The target was bacterial NrdH-redoxin: MTELDGRPTEVVVYSRPGCHLCEEAIDSLLALHSEGYRFQLHEIDIESDDLLLRRHLEKIPVVEVDGIVASELLFDEAGVRSRLDTVGAWPT

The starting antibody Fv, numbered sequentially along each chain, was: VH: QVQLQQSGPRLVRPSQTLSLTCAISGDPSNRSGIFYSWIRQSPSRGLEWLGRTLSRRPNVNDYAVSVKSRITVNPDTSRNQFTLQLNSVTPEDTALYYCARSRYSLSLNQYVAFDYWGQGTLVTVSS VL: QSALTQPASVSGSPGQSITISCTGTSSDIGGDPYVNWYQQHPDKAPKVLLYENNKRASGVSSRFSGSKSGNTASLTISGLQAEDQADYHCSSYTSSNKWVFGGGTKLTVL

Structure prediction before any mutation:
């Protein structure tokens, strides 16, 4: 259904060095990837840009699915699954 | 420096369960994207990937189709080790067994090669 | 049988260059998957040699190079030396979330 334009789903994690919760969120996303969900996973270091730092500092890890926030701080697996399902990144 | 040290019995009878342990040292356990695999080698089949576990998420496992009905790979983060259990073995499971580490690179959006290997354990399955 | 096809053996003389091929499908080699290469001396564990098709692992001589074209990846060893005599394995992580290996190639340096 969601392969109409052919672009892959993009999952972005906003993080910073030394963030244990961020590492846990990344592994939780890799677990979804291993289930067969189709997405590309990217990490953005918020310390690389003052605007990102202001926007996300108190909320990291922030997980976005195609630009829509699906999880903040403590990884919300149900929220992330719901967004992935909505954009049609179905398991294979 | 990462080191993988294997242990377990070298002789297993047909129909029994093959059990091996891989102890991990020198690997920062707080890093994401670290996977541990079991790989075996025989003259007839070469290297054969059997399965993996994600080091920080229990029950995140992927198994090769050829063994998936008989295999379990379990992490034990409290002991910094992981195990292989292969049930119902036959002489065709005789092989040199390795544990190995791979990782997912977020910058490359790719799984990276097996960069560290255990020393190998030759397991013979015979009566 | 192996998902990736390698020649069973290759040989070369000191100073020569040799190439070892690794062939698969588009899902195993030709498309998105990166190809990796391992060197294995007798009675030793494999050691990563190349990753991401052509990048050398730490400490690996520039005599080792890799490439991928279509569904075939290649390992080239230039300036062969006696210590290059070993088994060489290719692998990839497939689009089906599985690691696959080639059958291995025994390199003899004559």
């Amino acid at each position: 259904m969601t392969e109409l334009d052919g672009r892959p789903t993009e999952v972005v994690v906003y993080s910073r060095p030394g963030c244990h919760l961020c590492e846990e969120a990344i592994d939780s996303l890799l677990a979804l990837h291993s289930e067969g969900y189709r997405f590309q996973l990217h990490e953005i270091d918020i310390e690389s840009d003052d605007l990102l730092l202001r926007r996300h500092l108190e909320k990291i890890p922030v997980v976005e699915v195609d630009g829509i926030v699906a999880s903040e701080l403590l990884f919300d697996e149900a929220g992330v699954r719901s967004r992935l399902d909505t954009v049609g990144a179905w398991p294979t | 420096q990462v080191q993988l040290q294997q242990s377990g019995p070298r002789l297993v009878r047909p129909s029994q369960t093959l059990s091996l342990t891989c102890a991990i040292s020198g690997d920062p356990s707080n890093r994401s994207g670290i996977f541990y695999s079991w790989i075996r080698q025989s003259p007839s089949r070469g290297l054969e990937w059997l399965g993996r576990t994600l080091s920080r998420r229990p029950n995140v496992n992927d198994y090769a189709v050829s063994v998936k009905s008989r295999i379990t790979v379990n992490p034990d983060t409290s002991r910094n080790q992981f195990t292989l259990q292969l049930n119902s073995v036959t002489p065709e499971d005789t092989a040199l067994y390795y544990c190995a580490r791979s990782r997912y690179s977020l910058s490359l959006n790719q799984y990276v090669a097996f960069d560290y290997w255990g020393q190998g354990t030759l397991v013979t399955v015979s009566s | 049988q192996s998902a990736l096809t390698q020649p069973a053996s290759v040989s070369g003389s000191p100073g020569q260059s040799i190439t070892i091929s690794c062939t698969g499908t588009s899902s195993d080699i030709g498309g998105d998957p990166y190809v990796n290469w391992y060197q294995q001396h007798p009675d030793k564990a494999p050691k990563v040699l190349l990753y991401e098709n052509n990048k050398r692992a730490s400490g690996v001589s520039s005599r080792f190079s890799g490439s991928k074209s279509g569904n075939t990846a290649s390992l080239t060893i230039s300036g062969l030396q006696a210590e290059d005599q070993a088994d060489y394995h290719c692998s990839s992580y497939t689009s089906s979330n599985k690691w696959v290996f080639g059958g291995g190639t025994k390199l003899t340096v004559l």

All structures and effects on binding were computed from a model's assessment of the interface, and none was measured.

The first round tried heavy L54->H + heavy N109->F. Heavy L54, in CDR-H2, rested against target D27, while heavy N109, in CDR-H3, touched target Q40 and hydrogen-bonded to the backbone of target L41. The pair was predicted to destabilize the complex and was dropped. The histidine added a hydrogen bond to target D27 and the phenylalanine lay against target Q40 and H42, while heavy S32 stopped bonding to target E23. Losing the asparagine's backbone bond may have mattered, although heavy Y104 formed one in its place.

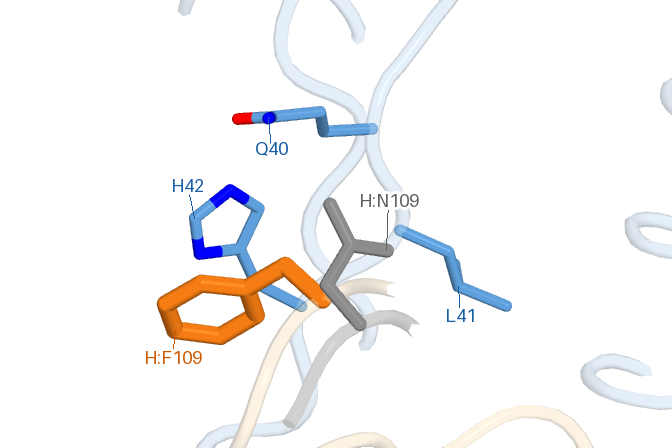
Heavy N109->F is shown with the old side chain in gray, the new one in orange, and target Q40, L41 and H42 in blue. The close-ups each come from a single predicted structure, whose polar contacts are dashed; some don't hold up in repeat predictions, and the text doesn't count them.

Round two changed two CDR-H3 tyrosines with heavy Y104->Q + heavy Y111->D. The first had covered target L30, and the second had leaned on target H33 and hydrogen-bonded to it. The modelled interface deteriorated sharply, leaving no reliable placement of the antibody. Smaller polar side chains probably could not replace the rings' packing surface.

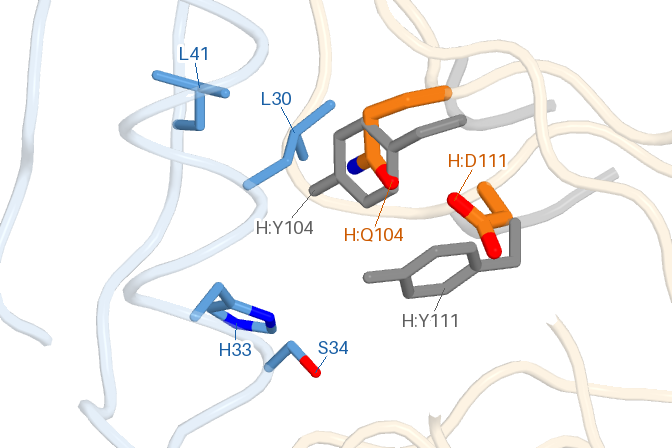
Heavy Y104->Q + heavy Y111->D appear beside target L30, H33, S34 and L41.

Next came heavy R57->L + light N97->E. Heavy R57, in CDR-H2, hydrogen-bonded to target S28, and light N97, in CDR-L3, only grazed target H33 and S34. Predicted binding was essentially unchanged, so the starting design stayed. The leucine lay against target D27 and S28, and the glutamate found no lasting partner. Heavy R56 gained a salt bridge to target E23 and light K98 bonded to the backbone of target S34, perhaps offsetting the hydrogen bonds lost at heavy positions 32 and 57.

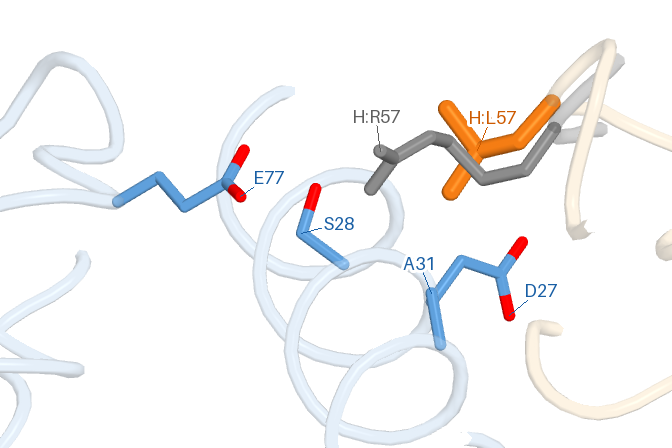
Heavy R57->L is drawn with target D27, S28, A31 and E77.

Round four tested heavy L106->Y + heavy Y111->L. The CDR-H3 leucine had sat among target I26, L41 and E43, and the tyrosine had held target H33. These edits were expected to hurt badly, and no dependable pose emerged. A ring may have crowded the leucine's site, and leucine at heavy 111 had no hydroxyl for bonding.

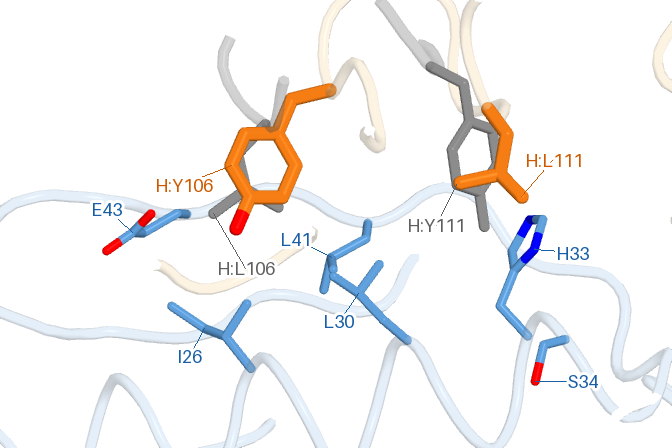
Heavy L106->Y + heavy Y111->L are shown with target I26, H33, L41 and E43.

In round five the edits were heavy R56->D + heavy Y104->F. Heavy R56, in CDR-H2, brushed target H20 and D27, and heavy Y104 touched target L30. The combination was predicted to destabilize the complex severely, and its contacts could not be trusted. A carboxylate near the target's acidic E23, E24 and D27 would plausibly be repelled, though this round alone could not separate the edits.

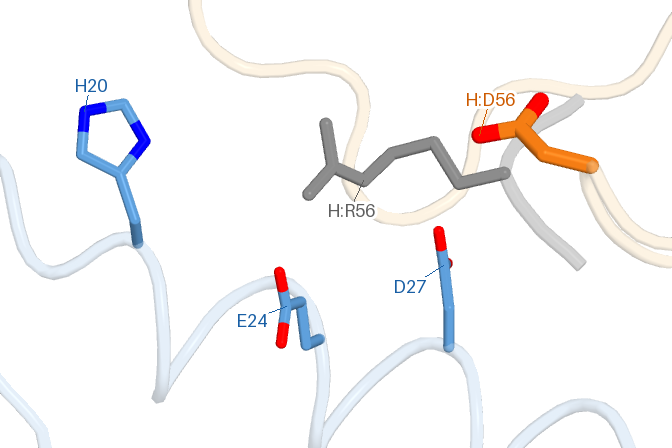
Heavy R56->D, overlaid on the earlier pose, appears with target H20, E24 and D27.

Round six introduced heavy G33->V + heavy L106->K. The glycine, in CDR-H1, bonded through its backbone to target D27, and the leucine contacted target I26, L41 and E43. The modelled interface deteriorated greatly, with no settled binding mode. Valine may have obstructed the backbone's close approach, and lysine would have brought charge to a partly hydrophobic patch.

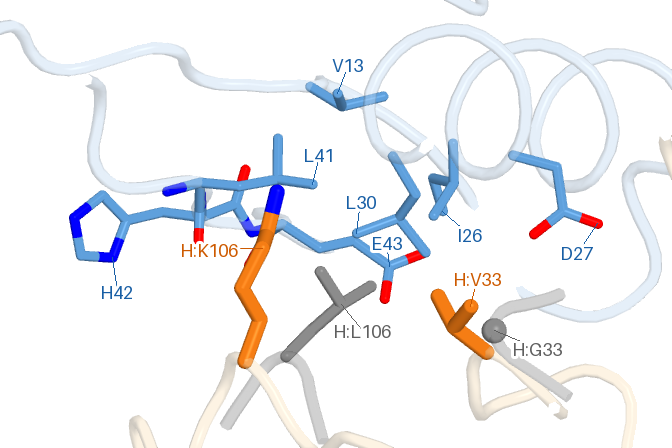
Heavy G33->V + heavy L106->K, overlaid on the earlier pose, are drawn with target I26, D27, L41 and E43.

Round seven paired heavy R57->K + heavy Y104->F, replacing the arginine bonded to target S28 and the tyrosine on target L30. The edits were predicted to stabilize the complex, and both were carried forward in the best design so far. Lysine touched target S28 without the hydrogen bond, and phenylalanine still covered target L30. Heavy L54 gained contact with target A31 and heavy N109 nestled against target L41, while heavy S32 lost its bonds to target E23. Closer packing may have outweighed the lost polar contacts, though neither edit could take sole credit. The tolerated phenylalanine also made heavy R56->D the likelier problem in round five.

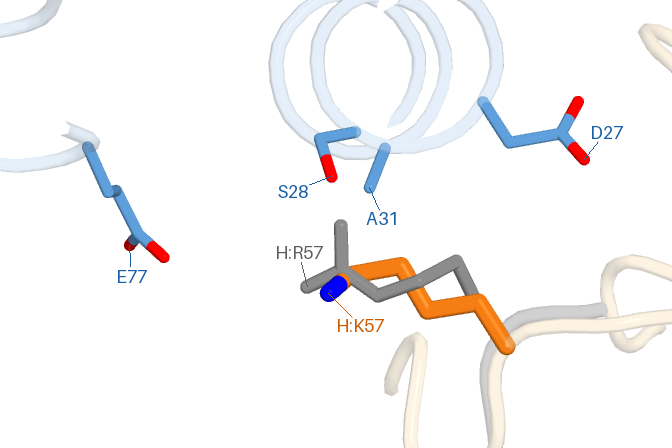
Heavy R57->K appears alongside target D27, S28, A31 and E77.

On that background, round eight made heavy L106->N + heavy Y111->R. The leucine had touched target L41 and E43, and the tyrosine had bonded to target H33. A large destabilization was predicted, and the antibody had no convincing position. Asparagine probably suited the hydrophobic contact poorly, and flexible arginine may have been a poor substitute for a ring.

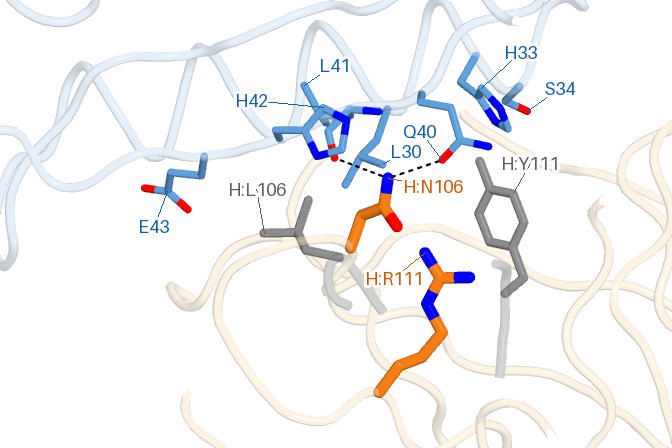
Heavy L106->N + heavy Y111->R are shown near target H33, L41 and E43.

Round nine tried heavy N109->W + heavy Y111->L. The asparagine had contacted target Q40 and L41, bonding to the latter's backbone, and the tyrosine had engaged target H33. The modelled interface deteriorated. Tryptophan lay against target H33 and L41 without the backbone bond, and leucine made no consistent contact. Heavy F35 also left target L30, among other losses, although heavy R56 gained a salt bridge to target D27. Bulk apparently did not make up for the missing hydrogen bonds.

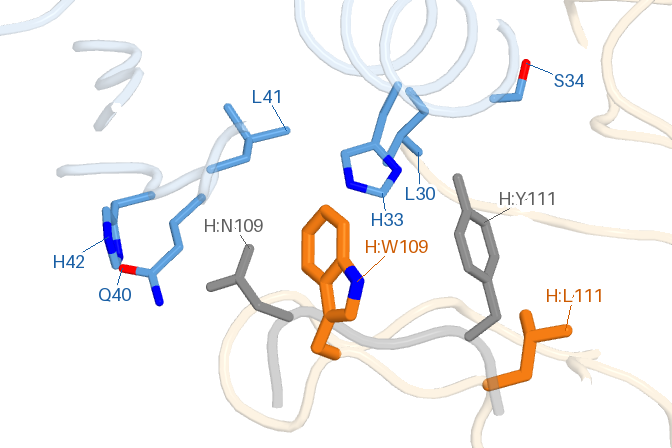
Heavy N109->W + heavy Y111->L are drawn with target H33, Q40, L41 and H42.

Heavy L54->P + heavy N109->M followed in round ten. The leucine had rested on target D27 and A31, and the asparagine on target Q40 and L41. The pair was expected to hurt severely and gave no credible pose. Proline could have distorted CDR-H2, and methionine lacked an amide for bonding to the target backbone.

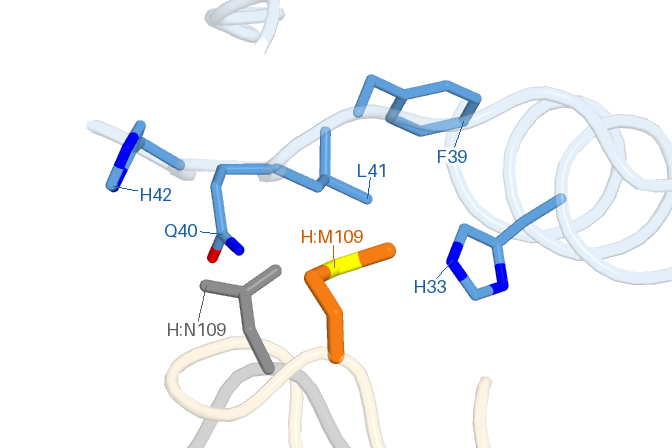
Heavy N109->M appears with target H33, F39, Q40, L41 and H42.

Round eleven tested heavy K57->I + heavy F104->W, at residues touching target S28 and L30, respectively. Against the best design so far, the modelled interface deteriorated steeply, and its geometry became uncertain. Tryptophan may have been too large for the phenylalanine's space, or beta-branched isoleucine may have strained CDR-H2 where leucine had been tolerated.

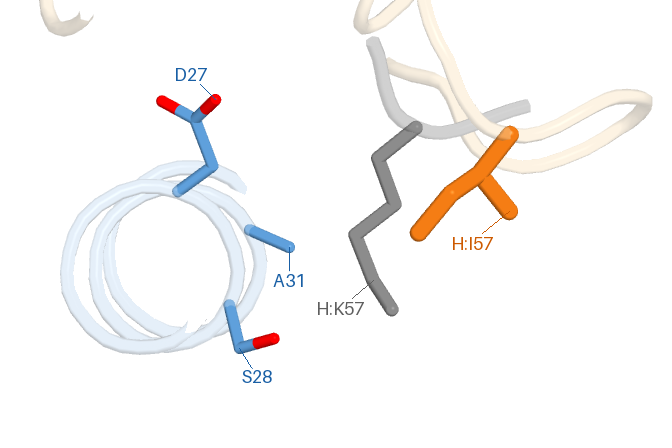
Heavy K57->I, overlaid on the earlier pose, is shown with target D27, S28 and A31.

Round twelve combined heavy S32->N + heavy K57->Y. The CDR-H1 serine had lain against target E23 and I26, and the lysine against target S28. The edits were predicted to destabilize the complex strongly. Either replacement might have fitted poorly against the target helix, but no reliable contacts were available to explain the result.

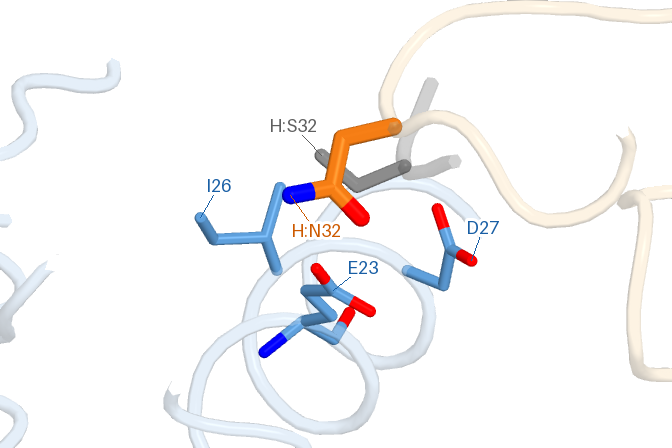
Heavy S32->N, overlaid on the earlier pose, appears beside target E23, I26 and D27.

In round thirteen the edits were heavy S32->P + light N97->H. The serine had touched target E23 and I26, and the asparagine had bonded to the backbone of target H33. The modelled interface improved, and both edits joined the best design so far. Proline kept the serine's contacts, while histidine kept the backbone bond and added packing against target H33 and G36. Heavy R56 formed a salt bridge to target D27, and framework residue heavy D62 reached target S34. Proline may have stiffened CDR-H1 in a useful shape, and the histidine ring offered more surface, but their contributions were not separated.

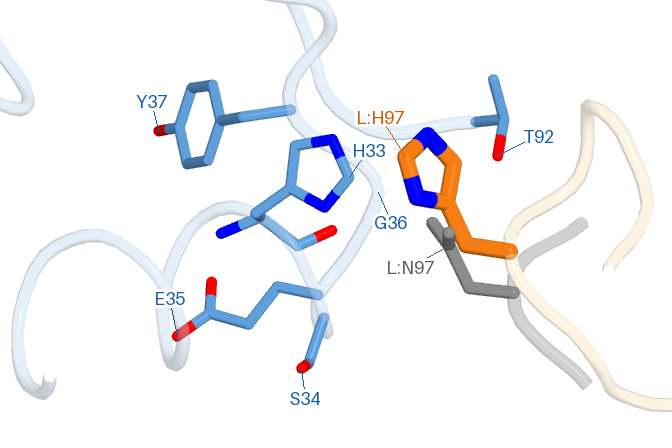
Light N97->H is drawn with target H33, S34, G36 and Y37.

Round fourteen made heavy N30->S + light K98->I. Heavy N30, in CDR-H1, scarcely reached target E23, and light K98, in CDR-L3, had no persistent target contact. The change was expected to hurt and was not kept. Both new residues stayed as peripheral as the old ones, yet contacts shifted: heavy L54 and K57 gave up target A31 to heavy V60, heavy K57 bonded to target S28, and heavy D62 left target S34. Direct contacts at the edited sites did not explain the loss.

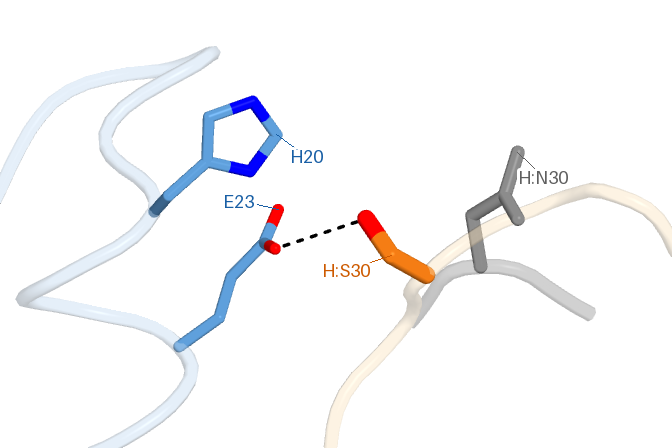
Heavy N30->S is shown near target H20 and E23.

Round fifteen tried light G31->E + light H97->N. The glycine, in CDR-L1, had no regular partner, whereas the histidine touched target H33 and G36 and bonded to the former's backbone. The modelled interface held about level, and the best design so far was retained. Glutamate made no lasting contact, and asparagine only skimmed target H33, S34, G36 and T92. The histidine thus seemed dispensable, hinting that heavy P32 had mattered more in round thirteen, unless the glutamate masked a loss.

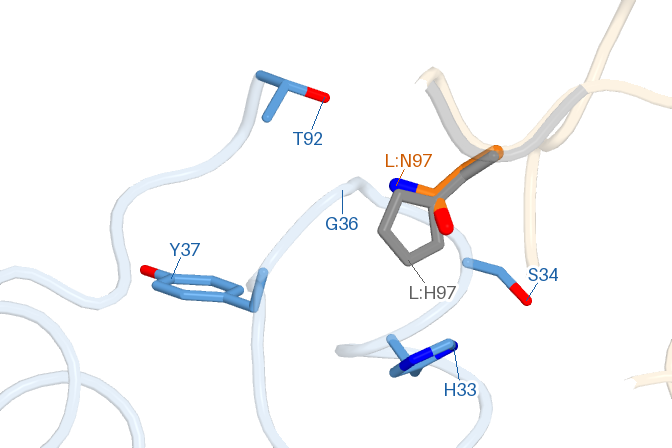
Light H97->N appears with target H33, S34, G36 and T92.

Round sixteen tested light H97->N + light K98->I, replacing the histidine on target H33 and G36 and a lysine without a stable partner. The pair was predicted to destabilize the complex. Asparagine bonded to the backbone of target H33 and S34, and isoleucine stayed unengaged. Heavy F35 lost target L30, and CDR-H2 contacts shifted much as in round fourteen. Both rounds shared light K98->I, suggesting an indirect cost, although that edit was never tested alone.

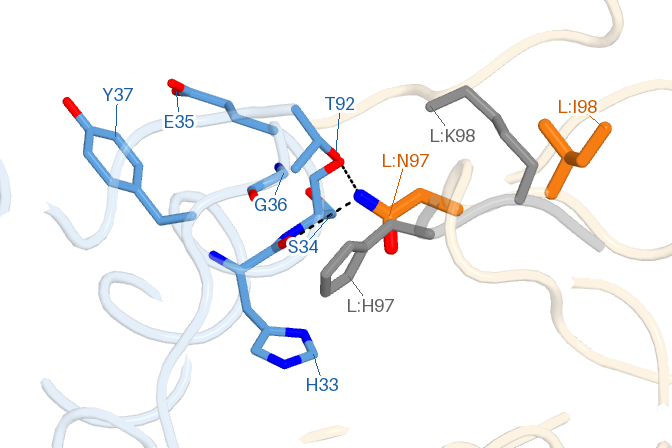
Light H97->N + light K98->I are drawn beside target H33, S34, E35 and G36.

Round seventeen introduced heavy G33->N + heavy V60->M. The glycine's backbone had bonded to target D27, and the CDR-H2 valine had lightly touched target A31 and S34. The edits were expected to hurt greatly, and no trustworthy pose resulted. As in round six, a side chain at heavy 33 may not have fitted, though the longer methionine could also have interfered.

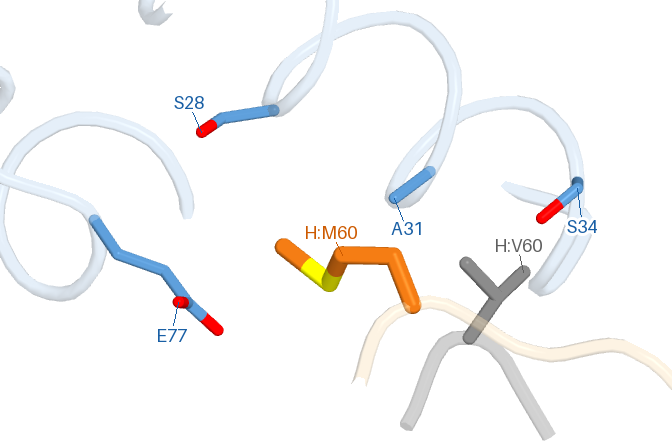
Heavy V60->M is shown with target S28, A31, S34 and E77.

The best design overall came from round thirteen and carried heavy S32->P + heavy R57->K + heavy Y104->F + light N97->H. Its interface was confidently modelled and was predicted to be far better than the starting one.

Its sequence was: VH: QVQLQQSGPRLVRPSQTLSLTCAISGDPSNRPGIFYSWIRQSPSRGLEWLGRTLSRKPNVNDYAVSVKSRITVNPDTSRNQFTLQLNSVTPEDTALYYCARSRFSLSLNQYVAFDYWGQGTLVTVSS VL: QSALTQPASVSGSPGQSITISCTGTSSDIGGDPYVNWYQQHPDKAPKVLLYENNKRASGVSSRFSGSKSGNTASLTISGLQAEDQADYHCSSYTSSHKWVFGGGTKLTVL

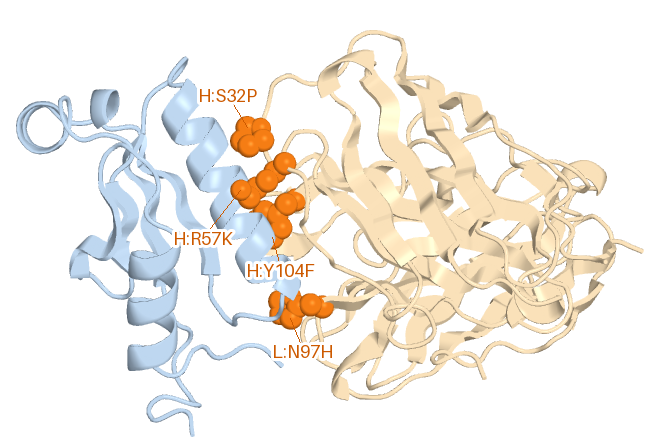
The whole final complex is shown with the target in pale blue, the binder in pale orange, and side chains changed from the start as orange spheres.

The predictions favored a binder that followed the target helix from E23 to S34 and reached the strand at target Q40 and L41. At the helix's acidic end, they favored proline at heavy 32 against target E23 and I26, glycine at heavy 33 for a backbone bond to target D27, and arginine at heavy 56 to pair with both carboxylates. Heavy L54 and K57 covered target D27, S28 and A31, and the rings of heavy F35 and F104 covered target L30. Farther along, heavy Y111 offered target H33 a ring and a hydrogen bond, heavy R52 and D62 met target S34, and light H97 added apparently optional packing. On the strand, the preferred partners were hydrophobic heavy L106 against target L41 and the amide of heavy N109, bonded to target Q40 and the target L41 backbone.

Since all edits came in pairs, the warnings remained inferences. The predictions disfavored negative charge at heavy 56, a side chain at heavy 33, polar or aromatic residues at heavy 106, hydrophobic residues at heavy 109, loss of heavy Y111, and isoleucine at light 98. They favored modest changes around a preserved core of hydrophobic packing and backbone hydrogen bonds.